Side chain edits in a minibinder against RimM

The target is the PRC barrel domain of ribosome maturation factor RimM from Clostridium novyi: EDCYYEADIVGCTVYDENEKQLGNIDEIIHTGSNDVYWIKGPNELLIPAIKSVIVDIDVNNKKIIIKPLEVW

The starting design is a minibinder of 74 residues: SIVMEIFELAKKMPKKYRRLFYNIYRRYPGSERKFLLLAKALLVVVFYEQRKDGKLSKDILKMFKKLNVNILIN

Here is the predicted structure of the unmutated complex.
Amino acid sequence: EDCYYEADIVGCTVYDENEKQLGNIDEIIHTGSNDVYWIKGPNELLIPAIKSVIVDIDVNNKKIIIKPLEVW
Amino acid sequence: SIVMEIFELAKKMPKKYRRLFYNIYRRYPGSERKFLLLAKALLVVVFYEQRKDGKLSKDILKMFKKLNVNILIN
């Protein structure tokens, strides 16, 4: 669908839908299945790069919005 | 070992995921650290895609705790 270069994604600041800043994309991990974004911040987060999780990618502003995934 | 525990967990998954764990293990022979990074990421993918399997999901959550993996589940 939309294609993004890895360099466009690495370094983006990640927010949840409530505008809480979660960190920055440090690396894209290629699992052989869906990719995983490695987010560096106060906590290390691993988020699957799938449409049900990724709300928006704004490469011009280096901003990604994701749905919050609560920790158990 | 933690690597062996991950493969024991992978046996409970559909075969396509077990093959992926094997493939990432082979990609970085001699680097347990790089294997574990990729394995953590793959566990996240499996957890999300197979979340309807409650027994598997519970086992993966236990592994997340052992591997100190932070995820946000909505």
């Amino acid at each position: 669908e939309d294609c993004y270069y890895e360099a466009d994604i690495v370094g983006c600041t990640v927010y949840d839908e409530n505008e809480k800043q979660l960190g920055n994309i440090d690396e894209i991990i290629h699992t052989g299945s869906n990719d995983v974004y490695w987010i560096k911040g106060p906590n290390e987060l691993l988020i699957p790069a799938i449409k049900s999780v990724i709300v928006d990618i704004d490469v011009n502003n280096k901003k990604i919005i994701i749905k919050p995934l609560e920790v158990w | 070992s933690i690597v062996m525990e991950i493969f024991e967990l992978a046996k409970k998954m559909p075969k396509k995921y077990r093959r992926l764990f094997y493939n990432i293990y082979r990609r970085y022979p001699g680097s347990e650290r790089k294997f574990l990074l990729l394995a953590k990421a793959l566990l996240v993918v499996v957890f999300y895609e197979q979340r309807k399997d409650g027994k598997l999901s519970k086992d993966i959550l236990k592994m997340f705790k052992k591997l100190n993996v932070n995820i946000l589940i909505n």

In the starting complex, the binder's third helix lies across a hydrophobic patch formed by the target's strand residues I29, V36, W38, L46 and P48, and reaches the loop carrying T31 and N34. The binder's fourth helix meets target W72, while its C-terminal loop runs past target E44, L45, P68 and L69. All structures and binding effects described here are inferred by computation, not observed in experiments. Each mutant is compared with the parent sequence, meaning the best design up to that point.

The first mutant carries L72I in the binder's terminal loop, where leucine rests against target L45, P68 and L69. It matches the parent sequence in silico and is not kept. Isoleucine contacts target L45, I47, I66 and L69, and binder N74 gains a hydrogen bond to the backbone of target S52. One aliphatic side chain seems to serve as well as the other.

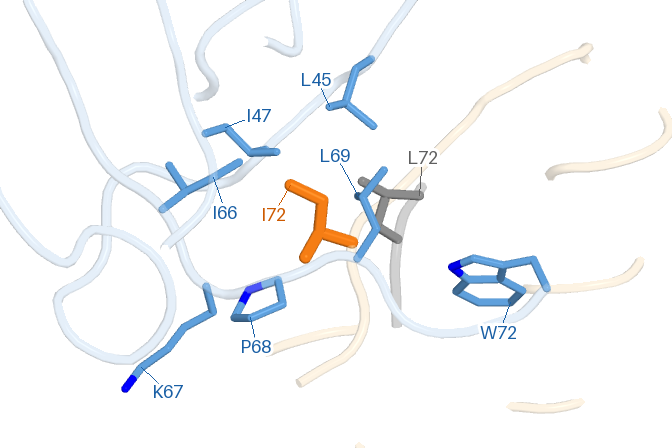
Binder edit L72I near target L45, I47, I66, P68 and L69, with the old side chain in gray, the new one in orange and target residues in blue. The close-ups each come from a single predicted structure, whose polar contacts are dashed; the text goes by what most predictions agree on, which may be fewer bonds.

The next mutant combines I24L, at a second-helix position that grazes target T31, with L72A, which shortens the leucine lying on target L45, P68 and L69. Computed performance is unchanged, and the parent sequence stands. Binder L24 has no stable target contact, and A72 only skims the surface. The leucine's packing at position 72 apparently contributes little.

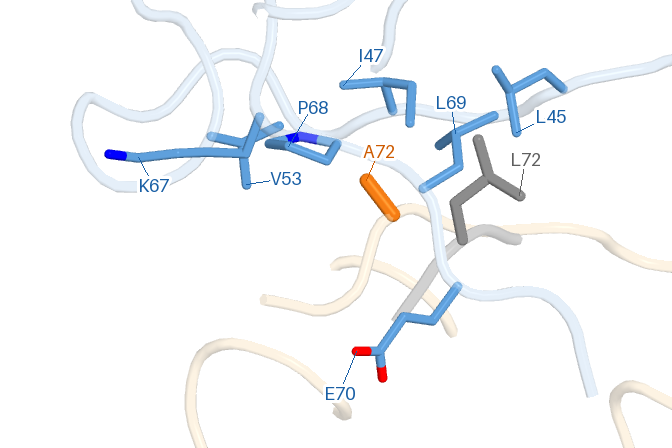
Binder edit L72A near target L45, I47, P68 and L69.

K40Y changes a third-helix lysine that lightly brushes target L46, and it comes together with L72I in the terminal loop. This mutant underperforms severely in silico, and no reliable bound arrangement emerges. Since L72I alone is neutral, K40Y is the likely cause, perhaps because a rigid ring cannot fit where a flexible lysine does.

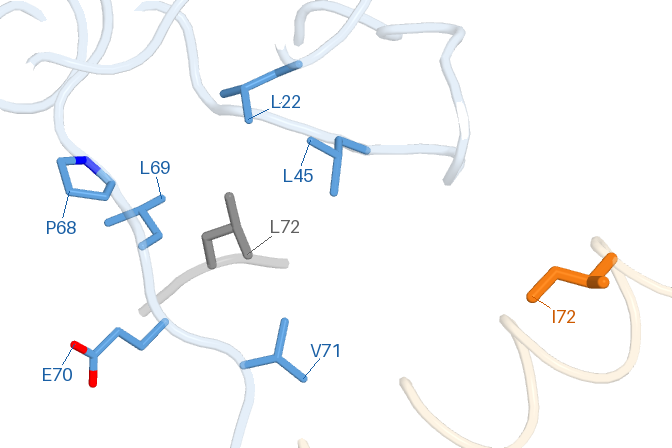
Binder edit L72I, with the mutant overlaid on the parent sequence's pose near target L45, P68 and L69.

Binder A41, in the third helix, sits against target I29 and V36. The edit A41L underperforms the parent sequence by a wide margin in silico. The binder can no longer be placed with confidence, so there are no new contacts to inspect. Probably the helix approaches the target so closely here that leucine has no room, despite its suitable hydrophobicity.

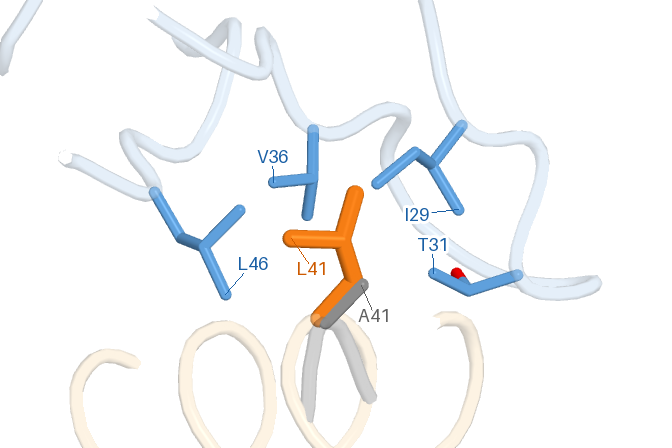
Binder edit A41L, overlaid on the parent sequence's pose near target I29, T31, V36 and L46.

N70R replaces a terminal-loop asparagine that hydrogen bonds to the backbone of target E44. The result is a tie in silico, and the edit is set aside. Arginine gives up that bond and lies against target N43, an exchange that appears to be roughly even.

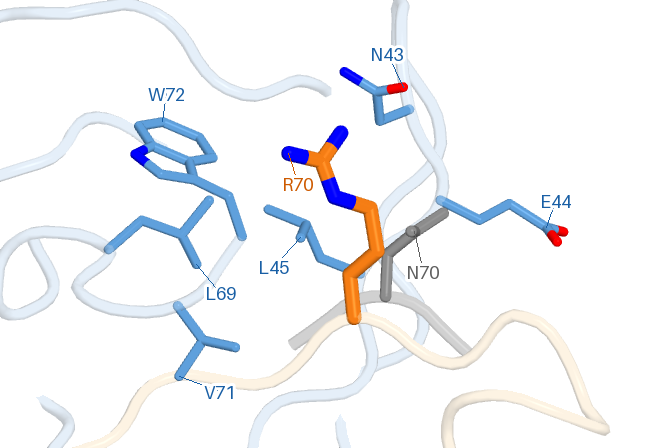
Binder edit N70R near target N43, E44 and L45.

A41R puts a long, charged side chain in place of the binder alanine facing target I29 and V36. It underperforms in silico, and its position on the target is uncertain. Leucine and arginine differ greatly in polarity but are both much larger than alanine, which suggests that size is the shared problem.

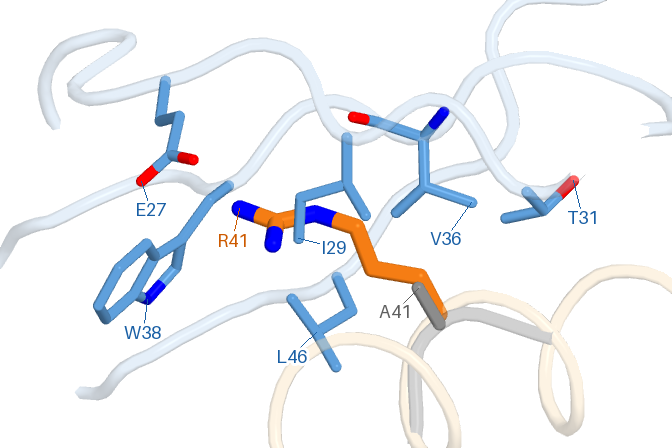
Binder edit A41R, overlaid on the parent sequence's pose near target E27, I29, V36 and W38.

G54R adds a side chain in the binder's fourth helix, where glycine makes no lasting contact with the target. The mutant greatly outperforms in silico and becomes the parent sequence. Binder R54 lies against target W72, as K58 now does. Binder F47 also gains contact with target V71, and binder R51 hydrogen bonds to the backbone of target E70, while binder Y48 leaves target V53. Arginine's flat, charged end suits a tryptophan ring, and this pairing plausibly helps settle the target's C-terminal segment against the binder. Replacing glycine may also steady the helix.

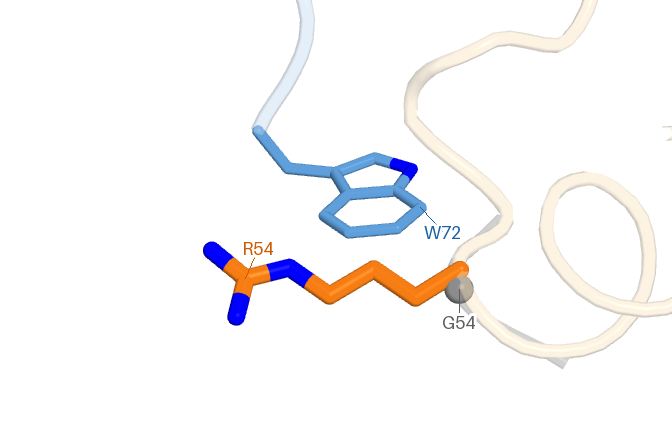
Binder edit G54R beside target W72.

L37K exchanges a third-helix leucine that touches target W38 for lysine. In silico it outperforms the parent sequence, so it is carried forward with G54R. The lysine forms a salt bridge with target E27 and contacts target I29 and W38. Its hydrocarbon stem probably does the leucine's packing work, while its charged tip reaches an acid at the edge of the patch.

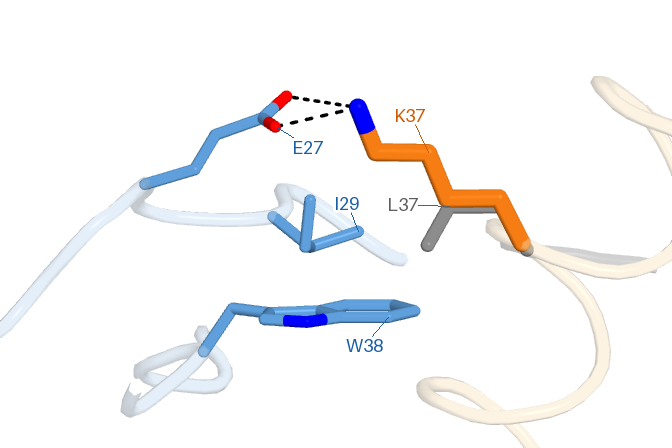
Binder edit L37K near target E27, I29 and W38.

F47Y adds a hydroxyl to a third-helix ring that rests on target L69 and V71. The mutant underperforms in silico and is dropped. Tyrosine holds no consistent target contact, and binder R51, R54 and S57 lose their interactions with target W72. The hydroxyl may sit awkwardly among these nonpolar side chains and, in this background, unsettle the neighboring segment.

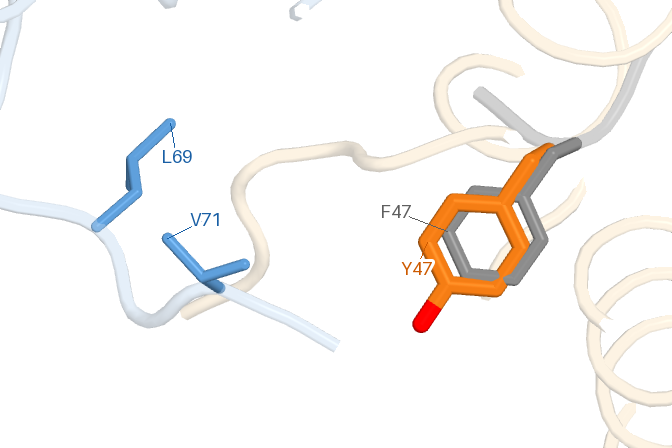
Binder edit F47Y near target L69 and V71.

The next mutant pairs L38H with L72F. Binder L38, in the third helix, only grazes target I29 and H30, while binder L72 now contacts target I66 and P68 and shares a backbone hydrogen bond with L69. Together the edits outperform in silico, and both enter the parent sequence. The histidine settles against target I29. The phenylalanine keeps the backbone bond and spreads over target D16, L22, I66, K67 and P68. The larger ring may fill this surface better, but neither edit is tested alone, so the credit cannot be divided.

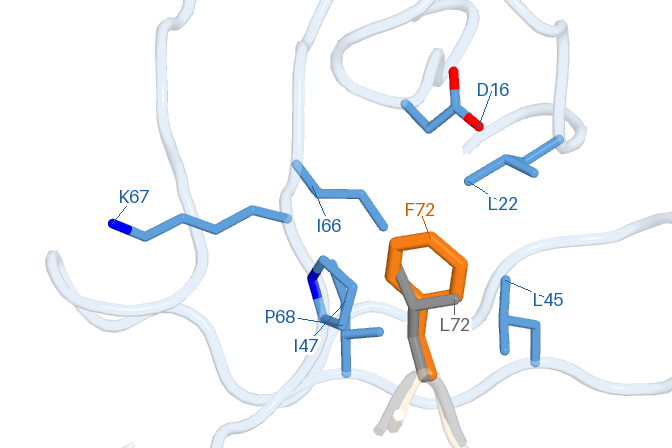
Binder edit L72F near target D16, L22, I66, K67 and P68.

Y48R and S57L are made together. Binder Y48, in the third helix, lies against target I50 and L69 and hydrogen bonds to S52, and binder S57, in the fourth, touches target W72. The pair underperforms heavily in silico. Arginine keeps the contacts with target I50 and S52 but loses L69, while leucine still meets target W72. The binder's terminal loop gains some packing, yet binder F47, R51 and F72 lose their links to target V71, W72 and D16, respectively. Either the missing aromatic ring or the added bulk beside the tryptophan could be responsible.

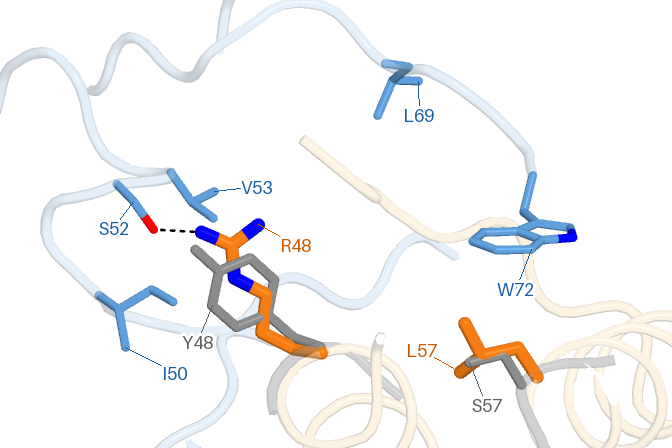
Binder edits Y48R and S57L near target I50, S52, L69 and W72.

Another mutant joins E49Y, at a third-helix glutamate that hydrogen bonds to target S33 and N34, with I71Y, at a loop residue in faint contact with target L45 and L46. It underperforms the parent sequence in silico. Binder Y49 bonds to target N34 and lies against N34 and I50, whereas binder Y71 remains peripheral. Binder F47, S57 and F72 part from target V71, W72 and K67, respectively. This suggests a wider shift in fit, which cannot be assigned to either edit.

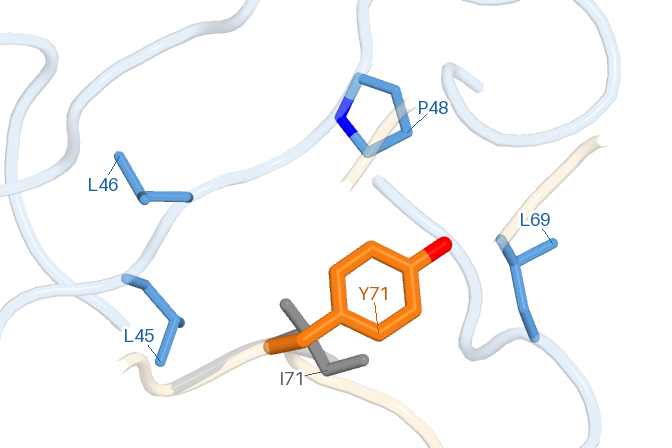
Binder edit I71Y near target L45, L46, P48 and L69.

F72Y adds a hydroxyl to the binder ring covering target D16, L22, I66, K67 and P68. The mutant performs on a par with the parent sequence in silico, so phenylalanine stays. Tyrosine retains those contacts, adds target L45 and hydrogen bonds to D16, although binder V44 loses target P48. The new bond may do little more than repay the cost of taking polar groups out of water.

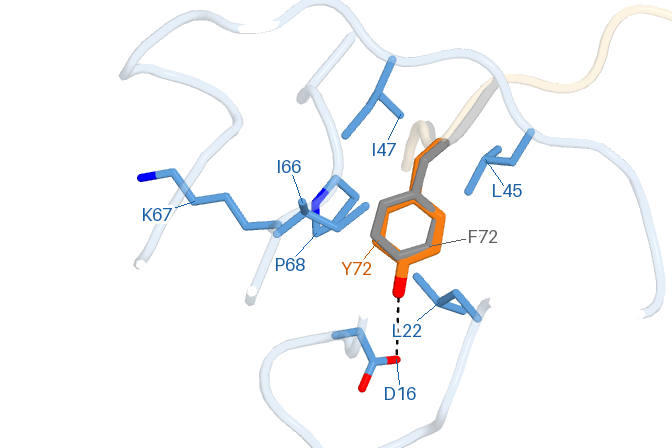
Binder edit F72Y near target D16, L22, L45, I66, K67 and P68.

E49F removes the binder carboxylate that bonds to target S33 and N34. In silico this makes no clear difference, and the edit is not adopted. Phenylalanine rests on target N34 and I50, and binder I73 picks up target V71. Packing seems able to substitute for the hydrogen bonds, so an aromatic ring at position 49 is not in itself a liability.

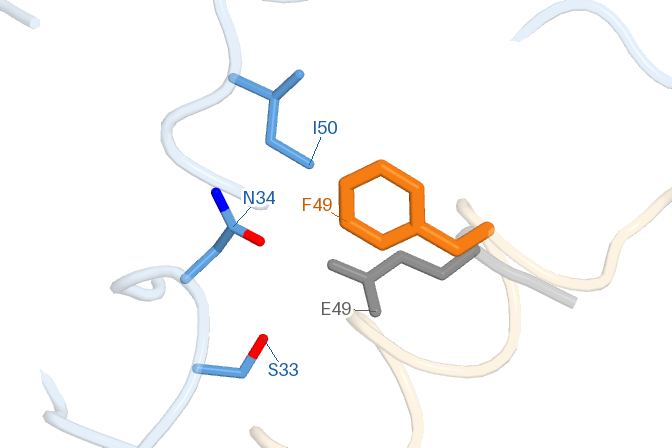
Binder edit E49F near target S33, N34 and I50.

V45T swaps a methyl for a hydroxyl on a third-helix valine that touches target N34. The mutant underperforms in silico. Threonine forms a hydrogen bond to target T31, but binder L42 loses contact with that residue, and binder V44 with target P48. Satisfying the hydroxyl may shift the helix at the expense of its packing.

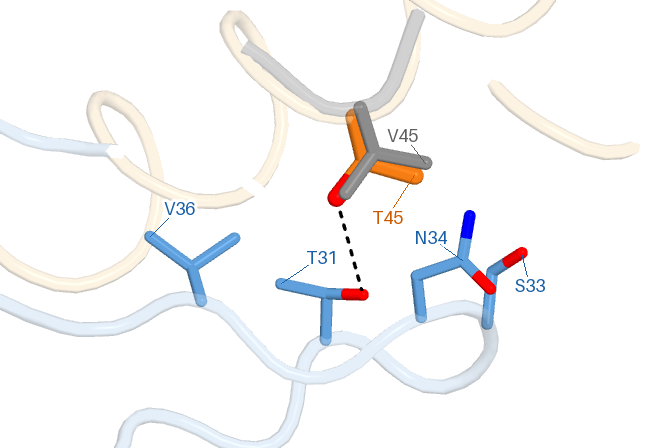
Binder edit V45T near target T31, S33, N34 and V36.

F47Y is now made in the parent sequence containing H38 and F72, where binder F47 still lies on target L69 and V71. It comes out level in silico and is not retained. Tyrosine keeps target L69, and binder I73 takes up V71, while binder V44, Y48 and R51 lose interactions with target P48, I50 and W72, respectively. The contacts do not fully explain why these losses are tolerated. The hydroxyl's cost seems to depend on its surroundings, and it helps in neither background.

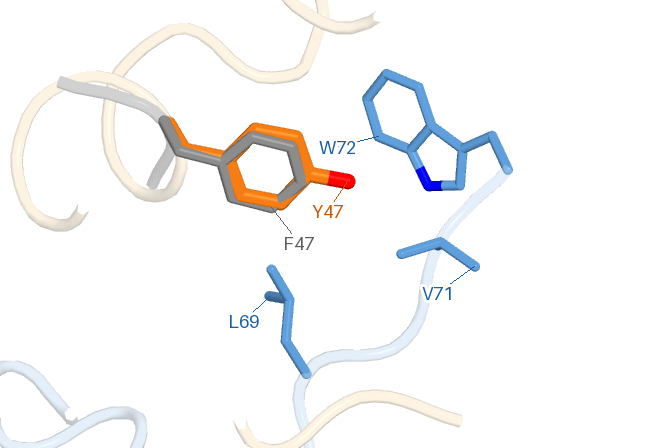
Binder edit F47Y near target L69, V71 and W72.

The best design overall carries L37K, L38H, G54R and L72F, has a confidently predicted interface, and far outperforms the starting design in silico: SIVMEIFELAKKMPKKYRRLFYNIYRRYPGSERKFLKHAKALLVVVFYEQRKDRKLSKDILKMFKKLNVNIFIN

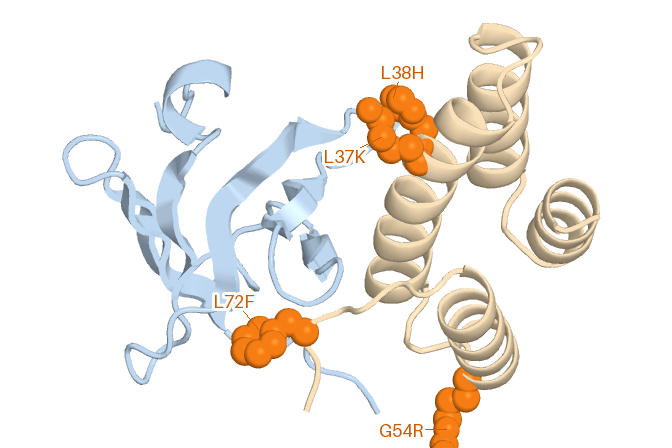
The whole final complex, with the target in pale blue, the binder in pale orange and side chains that differ from the start as orange spheres.

Against this target, the predictions favor a binder whose third helix lies close to the hydrophobic strands, with a small alanine at position 41 over target I29 and V36, a nonpolar valine at 45, and a lysine at 37 that reaches target E27. They also favor a hold on the target's C-terminal segment, with arginine at binder position 54 against W72 and the binder's F47 and Y48 rings against L69. Histidine at 38 and phenylalanine at 72 are favored as a pair. Tyrosine serves about equally at 72, and position 49 accepts glutamate or phenylalanine.

The predictions disfavor bulk at binder position 41, threonine at 45, probably tyrosine at 40, and the combinations Y48R with S57L and E49Y with I71Y. Tyrosine at 47 is neutral at best. At positions 45 and 72, an added hydrogen bond comes with lost packing elsewhere and brings no predicted gain in binding.